The target is a tail assembly chaperone. The site on it is mostly helical, with a leucine-rich patch beside a stretch of acidic and amide side chains.

Target sequence: MAYQIKLNIKGETCVFTRNGEPTLRDTTNALKVQQQQLRMLNRKDGPSNDDYDENEKNLAKFAVDFWKNQFTTDDVVDGSSISLKSLDSINDAIGDSLSDGEEDKKDTAKKSPKRTSKKPLATLTTSTKQGSLKATD

The binder is a nanobody, which starts as: EVQLVESGGGLVQAGGSLRLFCAASGFRVRNYNIAWLRQAPGKRREWVALIALLDIPLYAKSVKDRFTISRDNAKNTVSLQMNSLKPEDTAIYFCAKESILLPGEYDSWGQGTQVTVSS

Modelled complex:
């Protein structure tokens, strides 16, 4: 599996490639992004400035580790843009890092999505009752 | 390029059910938080439900236990099953893609589908 990201670094469009399937490290980093974003969505008064800073940090850290340190977190923060679809590339990598099935390709495992694992306890245990994260709004 | 198209709306009697569909193109629904919002005449658009990564659903209190959001990654669609419909559920329903930079904010919207619940 090959993943590409485009970043503007010092005025130049640079393309970076990561080969290989997501690793446990990539999954852990992706879960941290998701958990922070779920916390932001559940805050009563909306996200704080610290929440936005943490979300940005988590996204940049994920990207740097996923693309094997070919660039820095500052390169991600300063070089990402809508026109380069940089954040879409990061989001695709996060999604694949959280999924161990081939939902787009007909997962051969077919049946038991075995996420018996270490999901963060609160969020993932509520997924058994998915219809109600308790929740709200 | 990024497009969201809602369908499945219509007229239904109170207590009835409808299933809404959101067909997405230009991005993969499995990689984003996708939400349903609704807007009744003369009111602000309000959040109804969201499906997060790993298919974790969130619901507004007013629809909890009556609505179910789900995702079909193979068809690149999100759906909203609406049961036990009430007249106050009458609205235009919109499917929206959440911004990865600004959770809780939406950067793309569909045109909406009308749901009318009569008594």
């Amino acid at each position: 599996m090959a993943y590409q990201i485009k970043l503007n670094i010092k005025g130049e469009t640079c393309v970076f490639t990561r080969n290989g399937e997501p690793t446990l490290r990539d999954t852990t980093n992706a879960l941290k992004v998701q958990q922070q974003q779920l916390r932001m969505l559940n805050r009563k008064d909306g996200p704080s400035n610290d929440d936005y800073d943490e979300n940005e940090k988590n996204l940049a850290k994920f990207a740097v580790d996923f693309w094997k340190n070919q660039f820095t977190t500052d390169d991600v923060v300063d070089g990402s843009s809508i026109s380069l679809k940089s954040l879409d590339s990061i989001n695709d990598a996060i999604g694949d890092s959280l999924s161990d099935g081939e939902e787009d390709k007909k997962d051969t495992a077919k049946k038991s999505p075995k996420r018996t694992s270490k999901k963060p306890l609160a969020t993932l245990t509520t997924s058994t009752k998915q219809g109600s994260l308790k929740a709200t709004d | 390029e990024v497009q969201l198209v809602e369908s499945g709306g219509g007229l239904v009697q109170a207590g009835g059910s409808l299933r809404l569909f959101c067909a997405a193109s230009g991005f993969r629904v499995r990689n984003y938080n996708i939400a349903w919002l609704r807007q009744a005449p003369g009111k602000r658009r309000e959040w109804v439900a969201l499906i997060a990564l790993l298919d974790i659903p969130l619901y507004a209190k007013s629809v909890k236990d009556r609505f179910t959001i789900s995702r079909d990654n193979a068809k690149n669609t999100v759906s909203l099953q609406m049961n036990s419909l009430k007249p106050e559920d009458t609205a235009i329903y919109f499917c929206a893609k959440e911004s990865i930079l600004l959770p809780g904010e939406y950067d793309s919207w569909g045109q909406g589908t009308q749901v009318t619940v009569s008594s």

All effects on binding described here, like the structures behind them, are computed rather than measured. Residues are numbered sequentially along each chain, not by an antibody scheme. Mutations are always in the binder, and each candidate is compared with the reference, the best design so far.

Does E98V, in CDR3, leave binding intact?

Prediction: Yes, and it improves it. The glutamate only grazes target L41, and valine makes no steady contact, but the pose shifts and binder N31 settles against target G95. Removing a charge beside a hydrophobic patch may be what helps. E98V is kept.

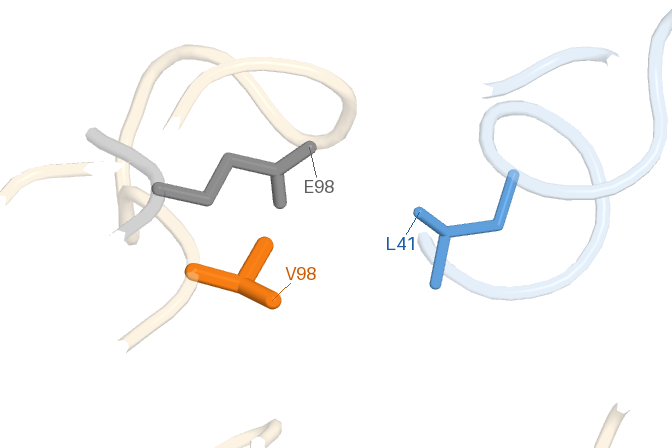
E98V beside target L41, with the old side chain gray, the new one orange and the target blue. Throughout, dashed lines are the polar contacts of just the one model drawn; the description keeps to bonds found in a majority of the models.

What impact does A52L/L53P, in CDR2, have on binding strength?

Prediction: Binding strength increases. The new L52 rests on target Q34 and L38, where alanine only brushed L38. P53 retains a backbone hydrogen bond to target Q34 and contact with target L98. This candidate alone cannot apportion the credit, and both mutations go forward.

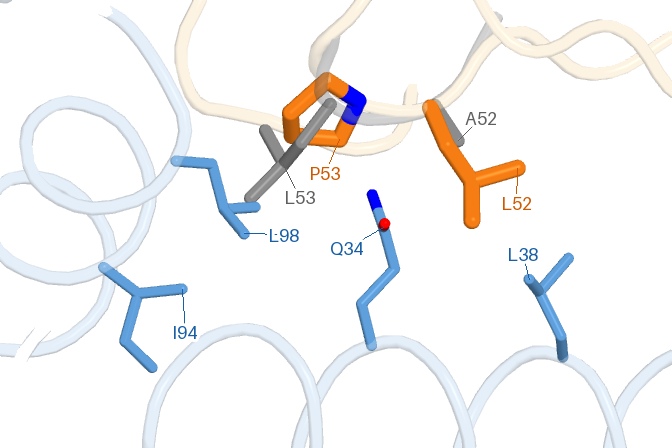
A52L/L53P with target Q34, L38, I94 and L98.

Imagine the reference with only Y32R/S99N added. How would its affinity compare?

Prediction: Far lower affinity. Binder Y32, in CDR1, hydrogen-bonds to target D88 and D92 and lies against N91, while binder S99 has no steady contact. The candidate cannot be placed on the target with confidence, so there are no new contacts to show which mutation is responsible.

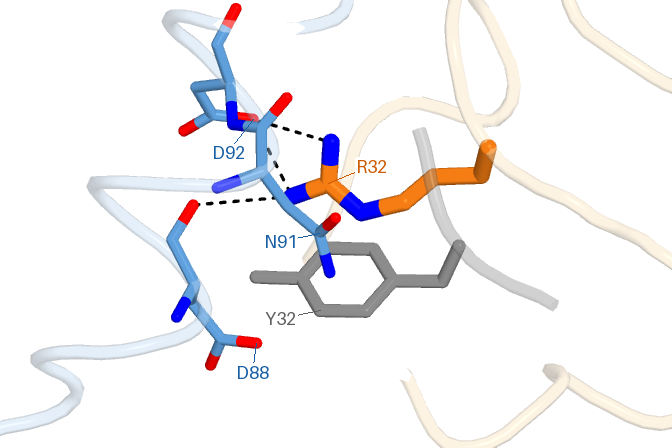
Y32R with target D88, N91 and D92.

Where does the reversion L52A land relative to the reference?

Prediction: Above it. Alanine gives up most of the packing on target Q34 and L38, but binder N31 regains a backbone hydrogen bond to target N91, and binder I100 returns to target L87. The smaller residue may let the other loops seat better. L52A is kept, leaving L53P as the source of the earlier gain.

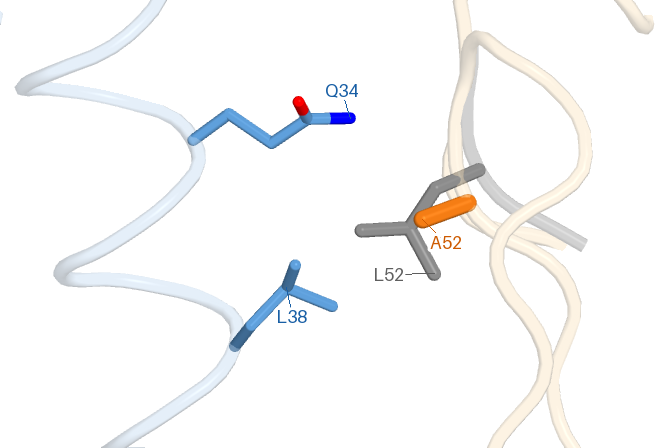
L52A with target Q34 and L38.

Does Y32R on its own leave binding intact?

Prediction: No, it impairs binding severely. Arginine replaces the hydrogen bonds to target D88 and D92 with salt bridges, yet the pose shifts and binder I100 leaves target D88. Complementary charge apparently cannot substitute for the shape of the tyrosine ring.

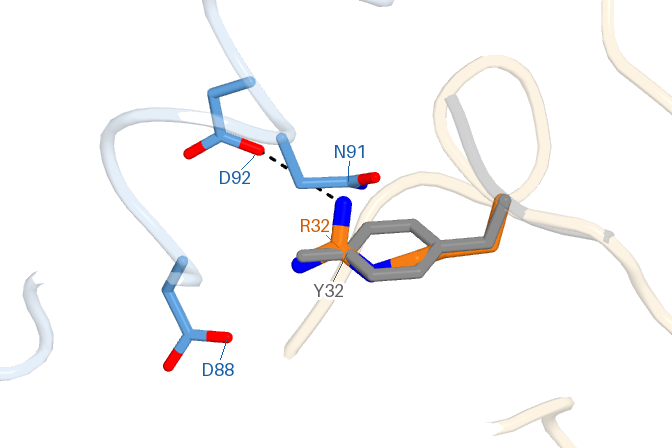
Y32R with target D88, N91 and D92, the old binder overlaid on the new pose.

How does I34V, in CDR1, affect binding strength?

Prediction: Binding strength is essentially unaffected. The pose moves, but neither side chain steadily touches the target, which may be why losing a methyl group matters little. The reference keeps I34.

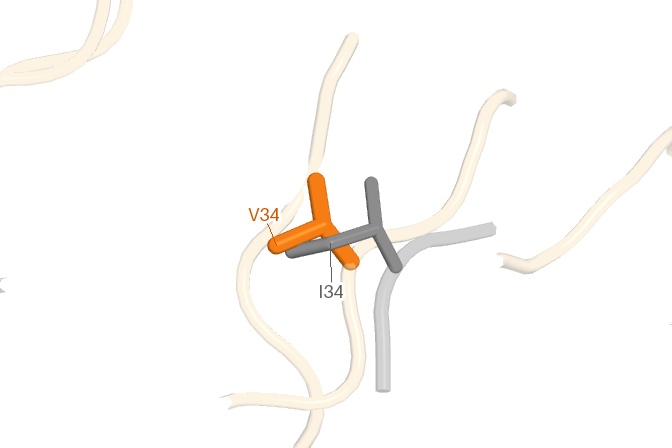
I34V, with no target residue near enough to draw.

Suppose a candidate differs from the reference only by Y32Q. How would its affinity compare?

Prediction: Much lower affinity. Glutamine loses the hydrogen bonds to target D88 and D92 and scarcely reaches N91, and binder I100 again comes off target D88. A flexible amide seems a poor stand-in for a hydroxyl held out on a rigid ring.

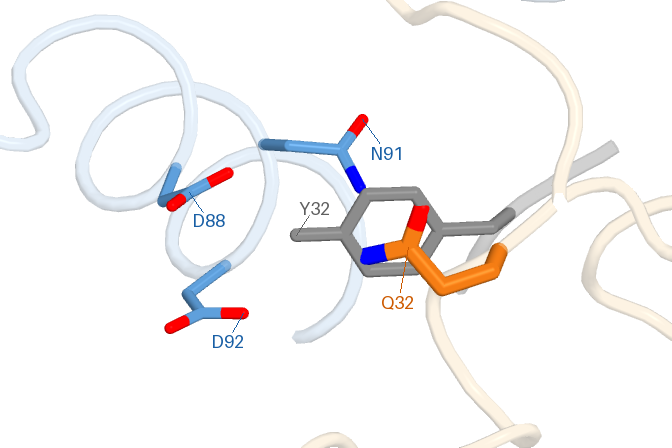
Y32Q with target D88, N91 and D92.

Where does Y32H stand against the reference?

Prediction: Below it. Histidine hydrogen-bonds to target N91 instead of the two aspartates. The pose shifts, and target D88 loses both its salt bridge with binder K97 and its contact with binder I100. The penalty is smaller than with arginine or glutamine, perhaps because a flat ring remains.

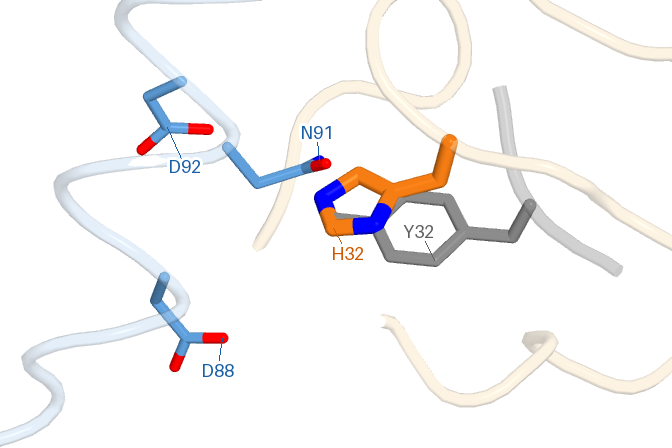
Y32H with target D88, N91 and D92.

Does binding stay intact with P103L, in CDR3?

Prediction: No, it is impaired. Proline nestles among target Q37, M40, L41 and N55, whereas leucine only skims target Y52. Binder I100 and L102 also lose packing, suggesting that proline shapes the loop as well as filling this spot.

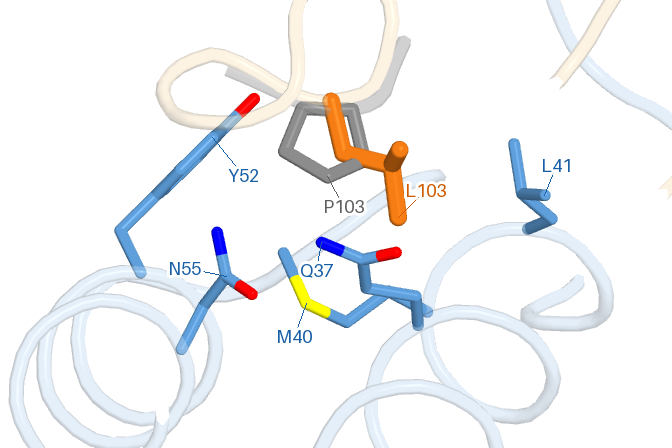
P103L with target Q37, M40, L41, Y52 and N55.

What does L58F, in CDR2, do to binding strength?

Prediction: Binding strength decreases. Leucine lightly touches target L38, L41 and N42, while phenylalanine presses on target L38 and L121. However, the pose shifts and binder P103 loses target N55, so the larger ring may gain its contacts at the expense of CDR3.

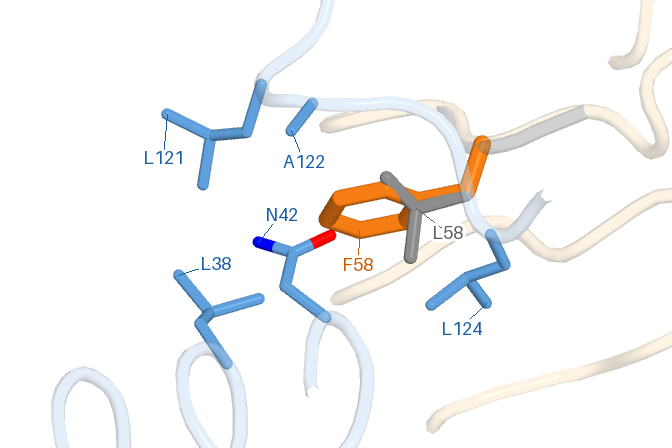
L58F with target L38, N42 and L121, the old binder overlaid on the new pose.

Picture the reference with I56M, in CDR2, as its only change. How would its affinity compare?

Prediction: Lower affinity. Both side chains lie against target L38, so the contacts offer no clear explanation. The pose does shift, and stiff, branched isoleucine may hold it better than flexible methionine.

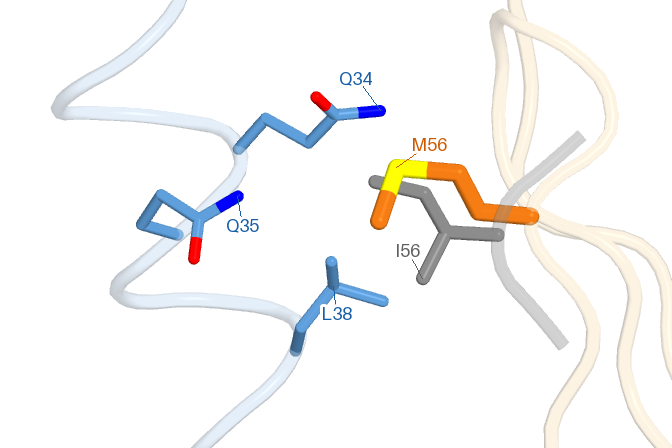
I56M with target Q34, Q35 and L38.

Where does P53V land relative to the reference?

Prediction: Far below it. Valine preserves the backbone hydrogen bond to target Q34 and adds packing on target L98, so lost contacts do not account for the drop. One possibility is that proline's restricted backbone holds CDR2 in a useful shape.

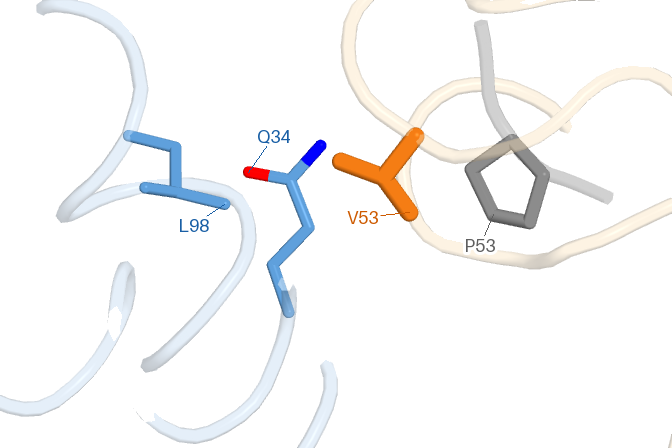
P53V with target Q34 and L98.

Does L58F/P103G leave binding intact?

Prediction: No, it greatly weakens it. F58 meets target L38, L41 and L124, but glycine forfeits proline's packing, and binder I100 and L101 lose their backbone hydrogen bonds to target N55. The pair fares worse than L58F alone, suggesting that glycine adds harm by loosening CDR3.

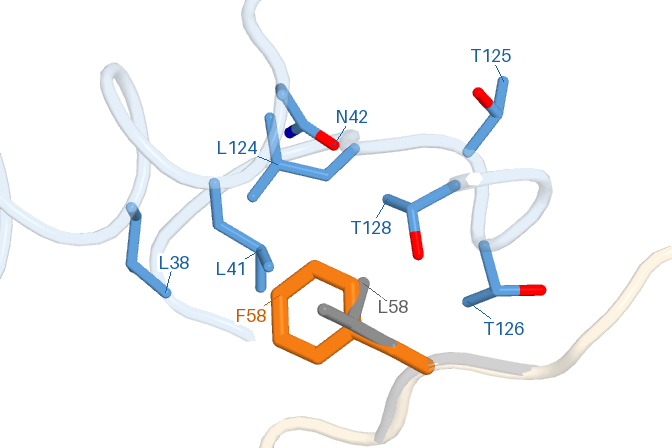
L58F with target L38, L41 and L124, the old binder overlaid on the new pose.

What is the impact of A52V/G104V on binding strength?

Prediction: Binding strength falls sharply. Binder position 52 still only grazes target Q34 and L38. In CDR3, V104 gains packing on target L41 and P47, while binder P103 loses target L41 and binder I100 loses target L87 and D88. Crowding is plausible, though neither mutation is tested alone.

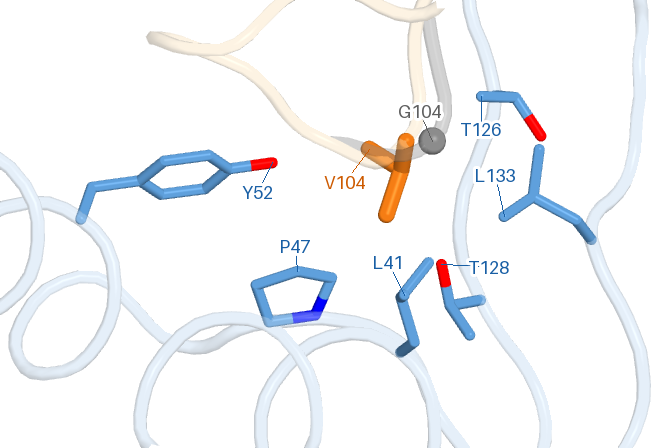
G104V with target L41, P47 and Y52, the old binder overlaid on the new pose.

Imagine changing the reference only by P103F. How would its affinity compare?

Prediction: Far lower affinity. Like leucine, phenylalanine leaves proline's place among target Q37, M40, L41 and N55 and merely brushes Y52. Binder I100 and L102 again lose packing. Hydrophobic bulk does not appear to replace the compact proline ring.

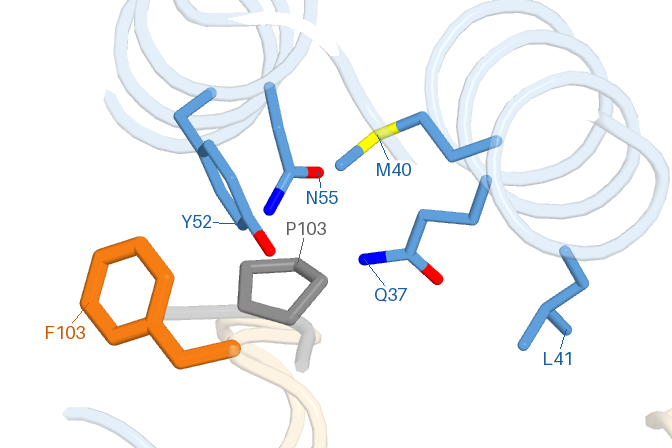
P103F with target Q37, M40, L41, Y52 and N55.

Where does L102R, in CDR3, stand against the reference?

Prediction: Above it. Arginine lies against target Y52 as leucine does, so the contacts leave the gain unexplained. Its long chain may preserve the packing while its charged tip suits the solvent and an acidic surface. L102R joins the reference.

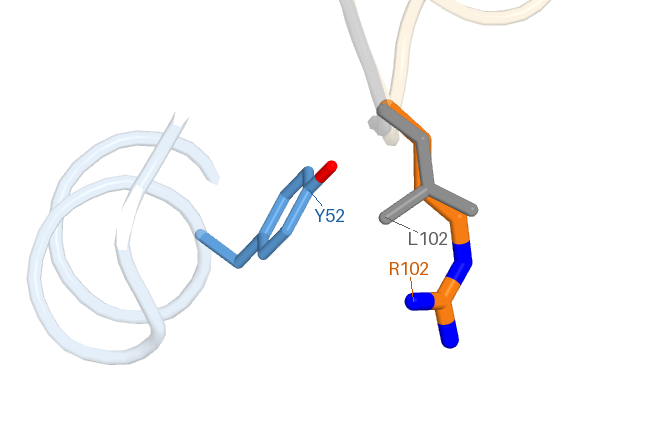
L102R with target Y52, the old binder overlaid on the new pose.

Does the reversion P53L leave binding intact?

Prediction: No, it impairs binding. Leucine keeps the backbone hydrogen bond to target Q34 and, in a shifted pose, adds packing on target Q34 and L98. As with valine, extra contact brings no benefit, which again hints that proline contributes through loop shape.

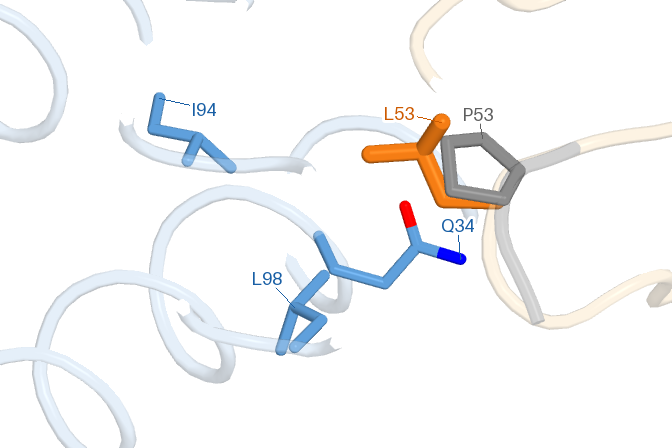
P53L with target Q34, I94 and L98, the old binder overlaid on the new pose.

How does R28H/L54F affect binding strength?

Prediction: Binding strength decreases. In CDR1, histidine loses arginine's salt bridge to target D96. In CDR2, phenylalanine stays on target L98 and also reaches target S99. The lost charge pair may outweigh the added packing, but the two effects cannot be separated.

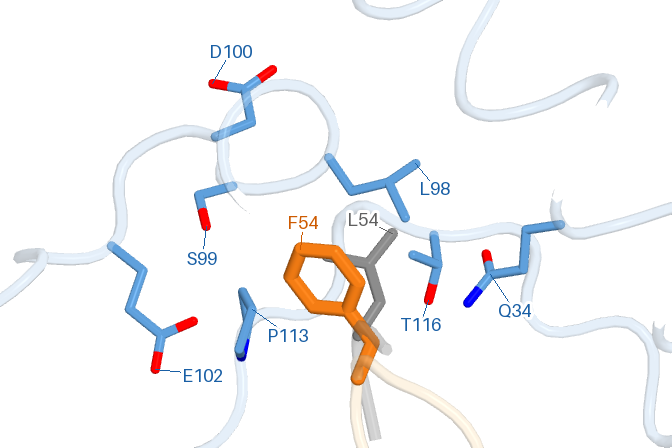
L54F with target Q34, L98 and S99.

The best design overall carries L53P/E98V/L102R. It is predicted to bind far better than the starting nanobody, with a confidently modelled interface.

Final sequence: EVQLVESGGGLVQAGGSLRLFCAASGFRVRNYNIAWLRQAPGKRREWVALIAPLDIPLYAKSVKDRFTISRDNAKNTVSLQMNSLKPEDTAIYFCAKVSILRPGEYDSWGQGTQVTVSS

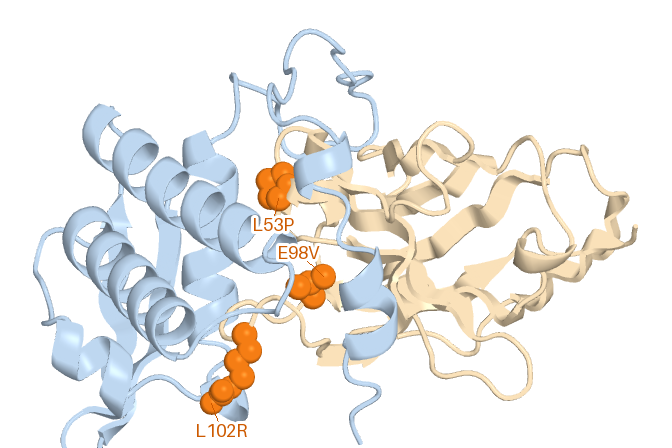
The final complex, with the target pale blue, the binder pale orange and the side chains changed by L53P/E98V/L102R as orange spheres.

Along the target's acidic helix, the predictions favor tyrosine at binder position 32, hydrogen-bonded to target D88 and resting on N91. Around it, binder R28 and K97 pair with target D96 and D88 respectively, and binder N31 hydrogen-bonds to target N91 and D92. On the hydrophobic patch, the binder's aliphatic L50, I56 and L54 cover target L41, L38 and L98, with a small alanine preferred at binder position 52 and proline at 53.

In CDR3, the predictions favor proline at 103, fitted against target Q37, M40 and L41, with binder I100 and L101 placed to make backbone hydrogen bonds to target N55. They also prefer valine to glutamate at binder position 98, and arginine to leucine at 102. They disfavor replacing binder Y32, P53 or P103, or introducing methionine at 56 or phenylalanine at 58, even where the new side chain offers a salt bridge or more packing.